Client: The target is a DUF2835 family protein from Gammaproteobacteria: MSNPGPAVSSIDVRLSIPAQEYLRLYQSGVANVSAVAVDGRRVQFPSRALRPFVTHQGVVGMFRLYLDEDNRLVNLVRV

The starting binder is a nanobody, numbered sequentially along its chain: QVQLQESGGGLVQPGGSLTLSCAASGYTSSINVMGWFRQAPGKENEGVAAIGTSSGRTTYADSVKGRFTISRDNAKDTVYLRMNSLKPEDTAIYYCASFSLDRSTRTLTIYWGQGTQVTVSS

Predicted structure:
Amino acid sequence: MSNPGPAVSSIDVRLSIPAQEYLRLYQSGVANVSAVAVDGRRVQFPSRALRPFVTHQGVVGMFRLYLDEDNRLVNLVRV
Amino acid sequence: QVQLQESGGGLVQPGGSLTLSCAASGYTSSINVMGWFRQAPGKENEGVAAIGTSSGRTTYADSVKGRFTISRDNAKDTVYLRMNSLKPEDTAIYYCASFSLDRSTRTLTIYWGQGTQVTVSS
Repeated sequence: MSNPGPAVSSIDVRLSIPAQEYLRLYQSGVANVSAVAVDGRRVQFPSRALRPFVTHQGVVGMFRLYLDEDNRLVNLVRV
Repeated sequence: QVQLQESGGGLVQPGGSLTLSCAASGYTSSINVMGWFRQAPGKENEGVAAIGTSSGRTTYADSVKGRFTISRDNAKDTVYLRMNSLKPEDTAIYYCASFSLDRSTRTLTIYWGQGTQVTVSS
């Protein structure tokens, strides 16, 4: 089993985007979400990375962003 | 850039009422939506209510419809959550959040408050 590309850090962020506001994101052409992580840093990441987690209630939960050496998003999971 | 300050949480008996406040400061002209979210122990974060700052349009979770009312005081950049007929299931930390859309960068920026505890217990 090979590892995916190396994630060298992770940042946790809490999100609670109501379903109707998430729909407005798509209708308005939003490409990025910027939010304050648990550690106080502001992180920005592609809104499309949230697509697998959209439900009837929108996007809700605590999410972990795995970043590579260049601070690019490698993976995003709900924790 | 935007700071949110919640207040008004506390202990209340079932059937009681409580009003939460969230004051926004900083670059508040950028805020498009403000809302309330809650987290109970062992449960996922839940959206409660939201209000558009320009449109005044409100949305509510099904679990609170008819009991909770969100409103906004434009002059003070403050939103309120009036909670009536409170139930033990409403016990949670309530967070204020704001959503700012910058169309030039196509970025949705989200700010969170510190949270205020609401406990509904006899």

Consultant: Every structure and every effect on binding here comes from computation, not experiment.

Client: Binder G52, in CDR2, makes no lasting contact with the target. Does G52R push affinity up or down?

Consultant: Up, by prediction, so this candidate becomes the parent, the design that further swaps build on. R52 forms a salt bridge with target E21 and rests against target R24. The bridge probably outweighs any repulsion between the arginines.

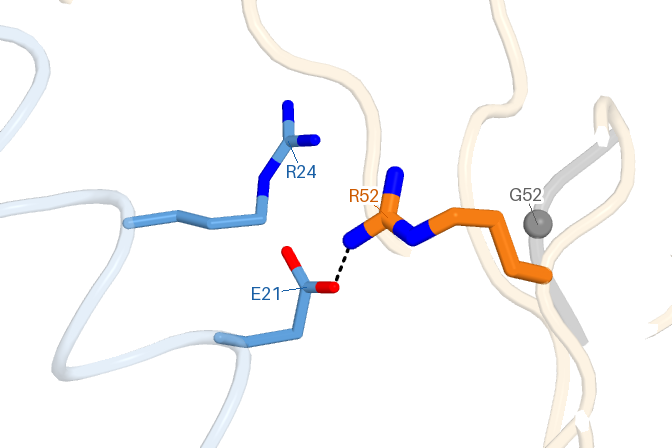
G52R beside target E21 and R24, with the old side chain gray, the new one orange and target residues blue. Dashes in these pictures mark polar contacts in a single prediction; the description keeps to bonds found in a majority of the models.

Client: L108, in CDR3, touches target L25 and pairs its backbone with target N32 and S34. Is L108I an improvement on the parent?

Consultant: No, it's a predicted step backward. I108 keeps those contacts and adds target V30 and V33, while binder L101 loses target V30. Branching nearer the backbone may disturb the loop's fit.

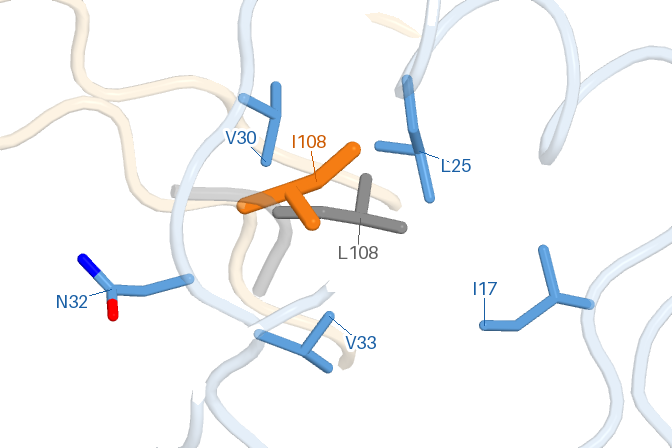
L108I with target I17, L25, V30, N32 and V33.

Client: Next door, T107 lies against target N32. Does T107Y together with L108M lose or gain affinity?

Consultant: It loses a great deal in the prediction. No reliable bound structure emerges, so there are no contacts to explain the loss or assign it to either swap.

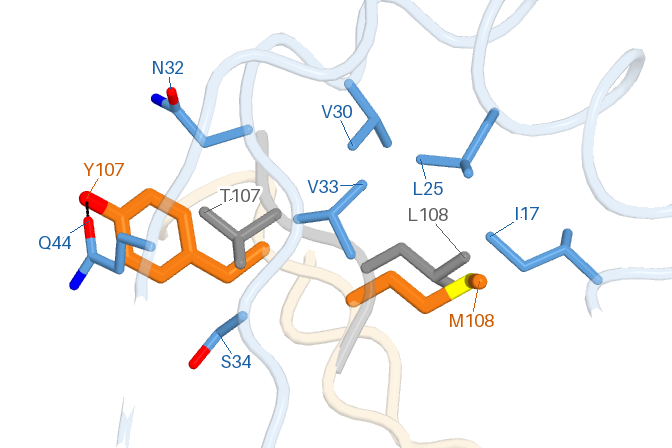
T107Y and L108M near target L25, V30, N32 and S34.

Client: R106, in CDR3, hydrogen-bonds to the backbone of target G29, leans on A31, and pairs backbones with A31 and N32. Should R106L go into affinity maturation?

Consultant: No, it's predicted to undermine binding badly, leaving the binder's placement uncertain. Leucine's side chain cannot donate a hydrogen bond, so an anchor on this target loop may be missing.

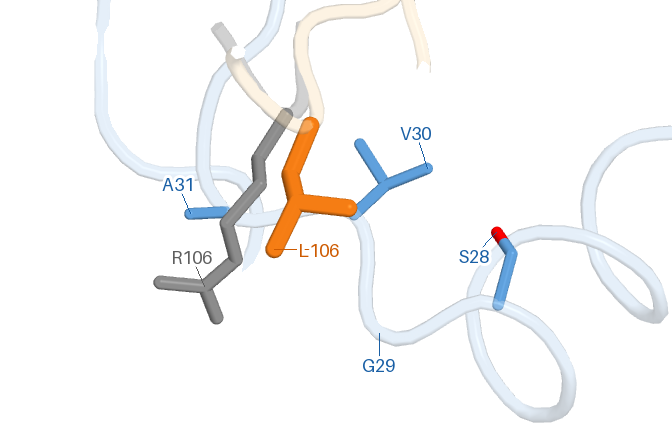
R106L beside target S28, G29, V30 and A31.

Client: In CDR3, L101 touches target V30, while I110 sits against target I17 and V33 and hydrogen-bonds through its backbone to S34 and R42. Is binding lower or higher after L101R with I110F?

Consultant: Predicted higher, and both enter the parent. R101 still touches V30 and adds a hydrogen bond to target S28. F110 keeps the backbone bonds and now meets target L15, S16 and A35, while framework W112 gains target V36 and V38. This candidate alone can't say which swap helps.

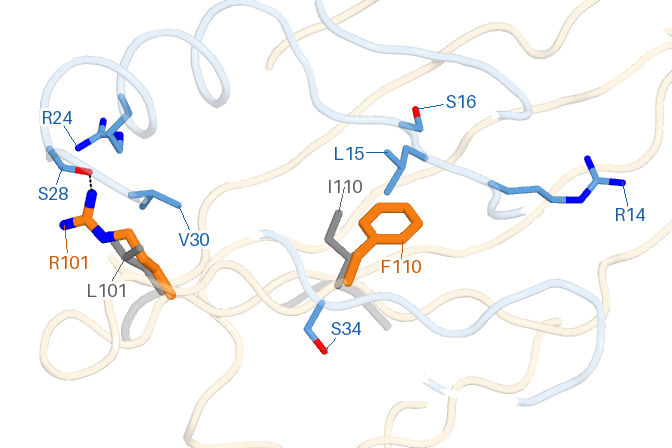
L101R and I110F with target L15, S16, S28, V30 and S34.

Client: R106 still holds target G29 and A31. Which way does R106E move affinity?

Consultant: Sharply down, the prediction says. Backbone pairing with target A31 and N32 survives, but the G29 bond and the packing on A31 go. Like leucine, glutamate cannot donate that bond, which suggests arginine's side chain matters here.

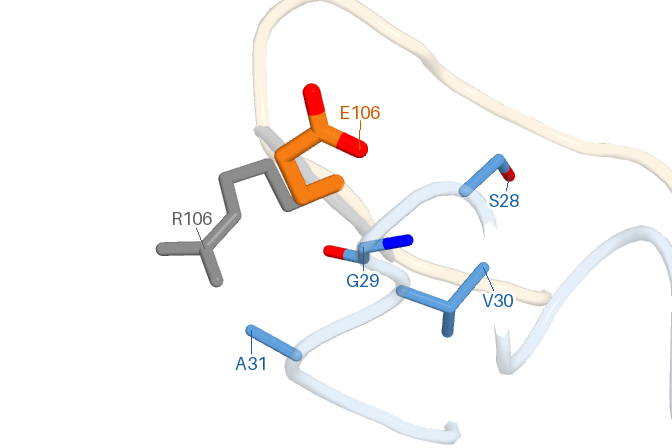
R106E alongside target G29, V30 and A31.

Client: R101 touches target S28 and V30 and hydrogen-bonds to S28. Does reverting it, R101L, improve on the parent?

Consultant: Yes, a predicted improvement, and this is the new parent. L101 nestles against target L25 and V30, and binder R103 takes over the S28 bond. Those nonpolar neighbors likely suit leucine better. With the reversion, I110F stands alone as the source of the earlier gain, perhaps because its ring covers more of the target's strands.

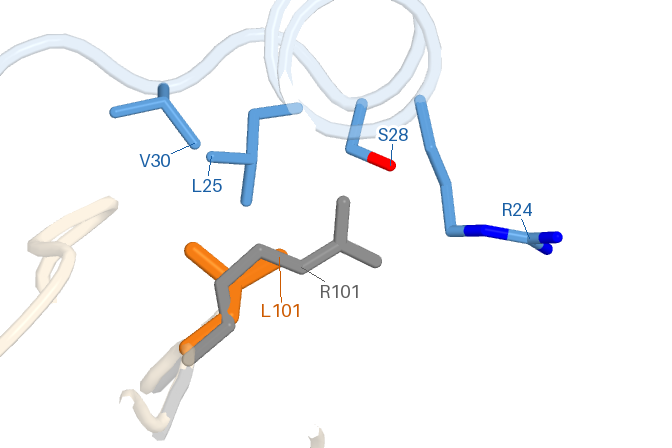
R101L with target R24, L25, S28 and V30.

Client: F99, in CDR3, contacts target I17, P18 and E21. L101 touches target L25 and V30, and T107 touches target N32. Is affinity lost or gained with F99Y, L101F and T107R?

Consultant: Lost, by a wide predicted margin. Y99 hydrogen-bonds to target E21 and reaches L25 but leaves I17 and P18. F101 adds target S28, and R107 adds target S34. Three larger side chains may crowd the interface, though none can be singled out.

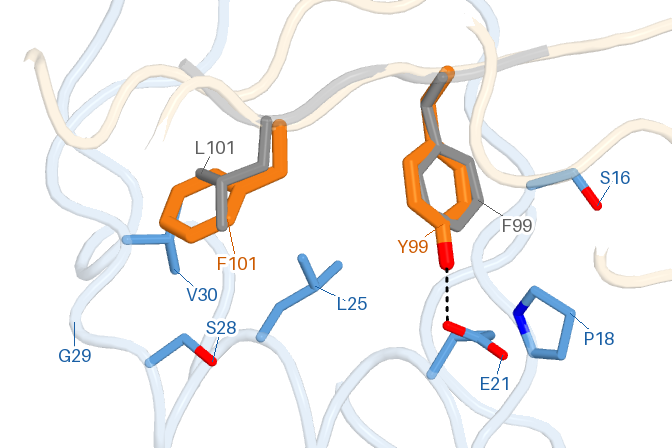
F99Y and L101F near target P18, E21, L25, S28 and V30.

Client: R57, in CDR2, sits near the like charge of target R24. L108 now contacts target I17, L25 and V33. Do R57Q and L108F belong in the maturation round?

Consultant: No, together they weaken predicted binding. Q57 replaces the repulsion with a hydrogen bond to R24, which looks favorable. But F108 loses target V33, and binder L101 loses target L25. The ring may fit poorly, although the pair hides each swap's share.

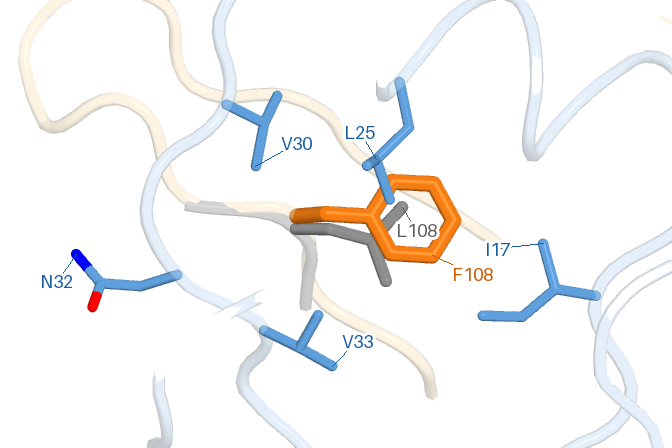
L108F among target I17, L25, V30, N32 and V33.

Client: Y111, in CDR3, only grazes target R42. Is binding lower or higher with Y111L plus L108E, at that nonpolar contact?

Consultant: Much lower in the model, with no trustworthy complex. Burying a charge among target I17, L25 and V33 is a plausible cause, but both swaps are present.

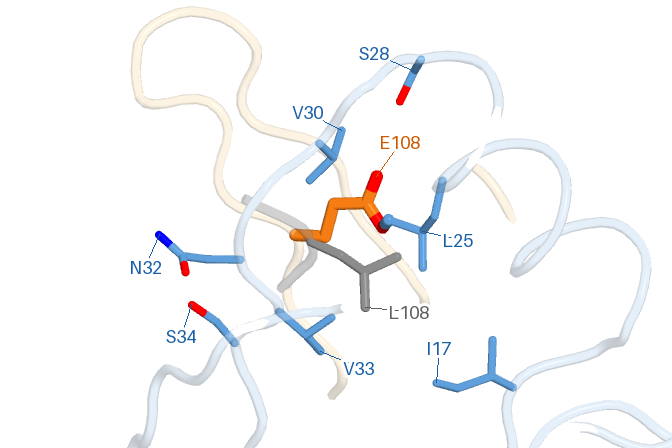
L108E near target I17, L25, V30 and V33.

Client: And Y111L alone, replacing that light touch on target R42: up or down?

Consultant: Down, as predicted, though less steeply, which implicates L108E in the larger loss. L111 brushes target V36 and R42, while binder N45 and R103 lose hydrogen bonds to target R14 and S28. Its own faint contacts don't explain the result.

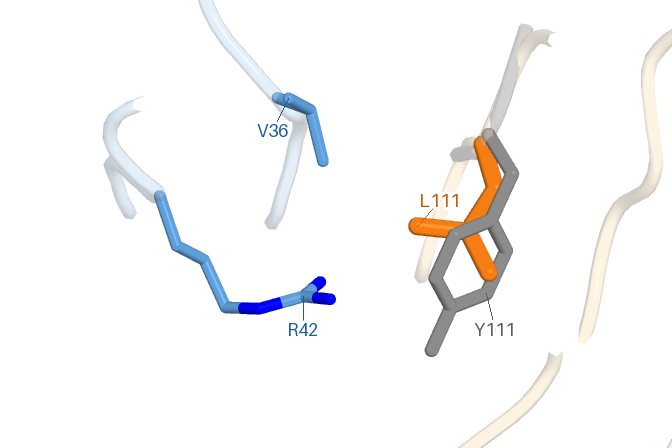
Y111L beside target V36 and R42.

Client: R52 bridges to target E21, L101 touches target L25 and V30, and R106 holds target G29. Does combining R52F, L101Q and R106L beat the parent?

Consultant: No, it's a large predicted setback, without a dependable binding arrangement. R106L did as much alone in an earlier parent, so this says little about the other two swaps.

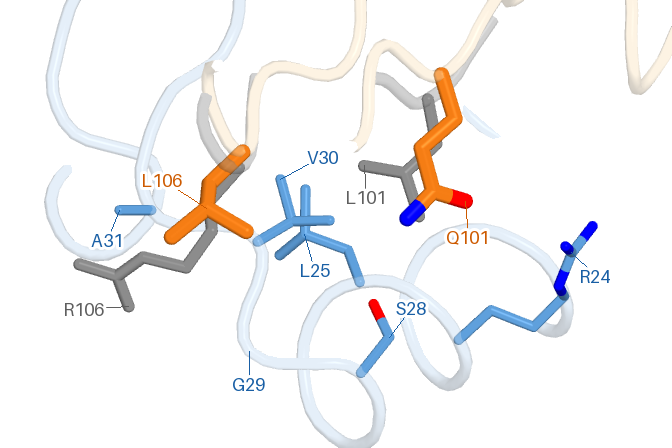
L101Q and R106L near target L25, G29, V30 and A31.

Client: R103, in CDR3, hydrogen-bonds to target S28. Does R103H lose or gain affinity?

Consultant: Neither, by prediction, and the parent stays. H103 just skims S28, so that hydrogen bond seems to contribute little.

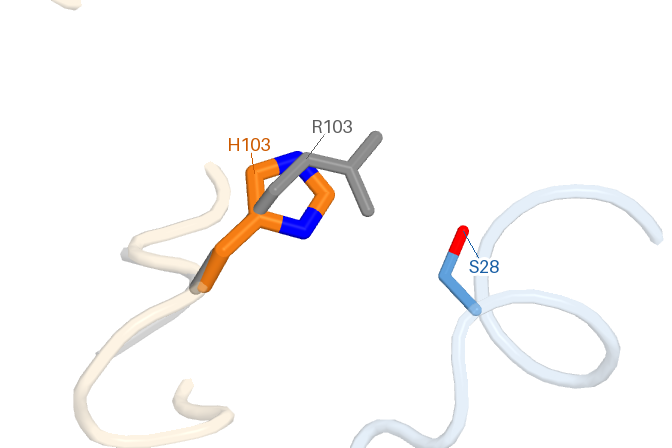
R103H next to target S28.

Client: Should L101D, R103G and L108S go into maturation? They replace the S28 bond and the leucines touching target I17, L25, V30 and V33.

Consultant: No, predicted binding suffers severely, and the model finds no convincing placement. Two polar replacements facing a hydrophobic patch are the likely trouble, though glycine may also loosen the loop.

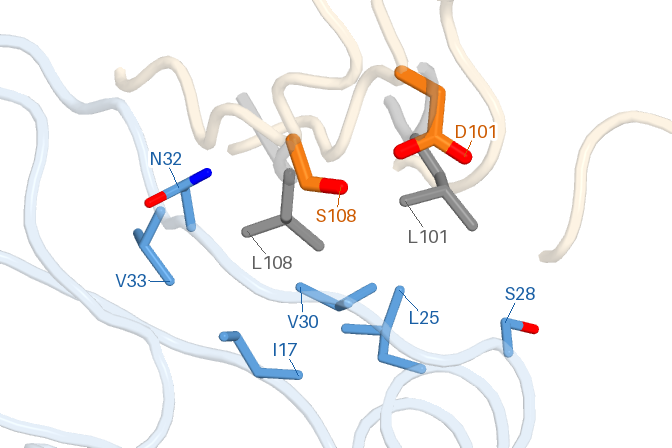
L101D and L108S, laid onto the parent's pose, with target I17, L25, V30 and V33.

Client: R57 is near target R24, F99 contacts target I17, P18 and E21, and Y111 grazes target R42. Is binding lower or higher after R57F, F99A and Y111L?

Consultant: Higher in the prediction, and all three join the parent. F57 rests on target Q20, and the like-charge pairing is gone. A99 scarcely reaches target I17, and L111 brushes V36. Binder N32, A50 and R52 gain packing on target L25, P18 and E21, respectively. Removing the ring at 99 may let the helix settle closer, but no swap earns separate credit, and Y111L alone was unfavorable.

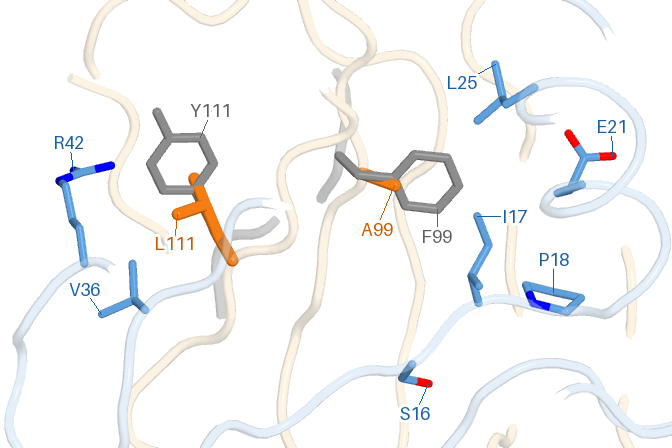
F99A and Y111L with target I17, P18, E21, V36 and R42.

Client: Now L101 touches target L25, R103 bonds to target S28, and L108 sits against target Y22 and V30. Where do L101E, R103Y and L108A take affinity?

Consultant: Far down, the model suggests. E101 gains a salt bridge with target R24, Y103 makes no lasting contact, and A108 touches target L25 and V30 but not Y22. The packing just gained by binder N32, A50 and R52 disappears. The bridge probably can't make up for losing two leucines.

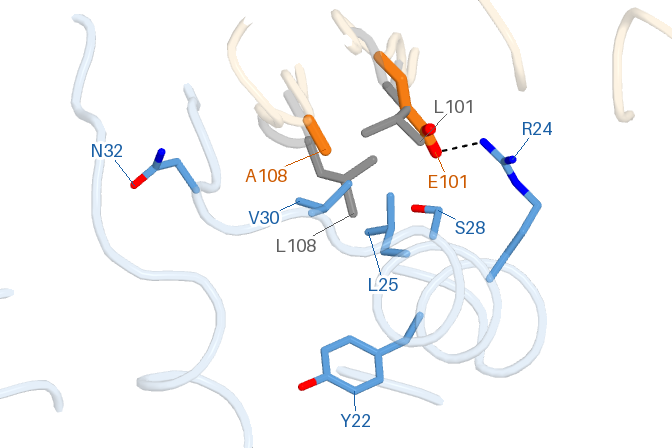
L101E and L108A with target Y22, R24, L25 and V30.

Client: R103 still bonds to target S28. Is R103S an improvement on the parent?

Consultant: No, it's predicted to be on par, and the parent stays. S103 has no steady contact, again suggesting the S28 bond is dispensable. Binder R106 also loses its bond to target G29 without evident cost, so that bond alone may not explain why R106 matters.

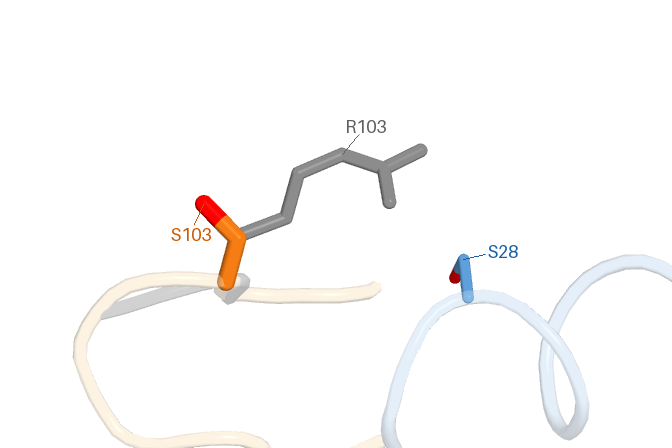
R103S next to target S28.

Client: Which design comes out best overall?

Consultant: The one carrying G52R, R57F, F99A, I110F and Y111L. It has a confidently modelled interface and far better predicted binding than the start: QVQLQESGGGLVQPGGSLTLSCAASGYTSSINVMGWFRQAPGKENEGVAAIRTSSGFTTYADSVKGRFTISRDNAKDTVYLRMNSLKPEDTAIYYCASASLDRSTRTLTFLWGQGTQVTVSS

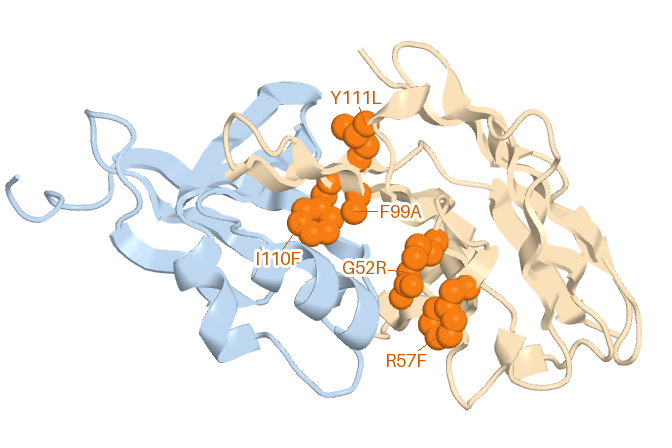
The final complex, with the target pale blue, the binder pale orange and side chains that differ from the start as orange spheres.

Client: What does this target want from a binder?

Consultant: The predictions favor a CDR3 that pairs its backbone with target A31, N32 and S34 through positions 106, 108 and 110. They favor arginine at 106, leucines at 101 and 108 against the nonpolar patch around target Y22, L25 and V30, and phenylalanine at 110 against target L15, I17, Y22 and V33. Arginine at 52 suits target E21. Framework contacts complete the interface, including Q39 and W112 on target R14 and E44 on target R78.

F57, A99 and L111 are supported only as a set, while 103 tolerates histidine or serine. The predictions argue against replacing R106, putting charge at 101, or changing L108, where every candidate fares worse, though most carry other swaps too. Extra contacts or a new salt bridge don't ensure better predicted binding when the nonpolar fit suffers.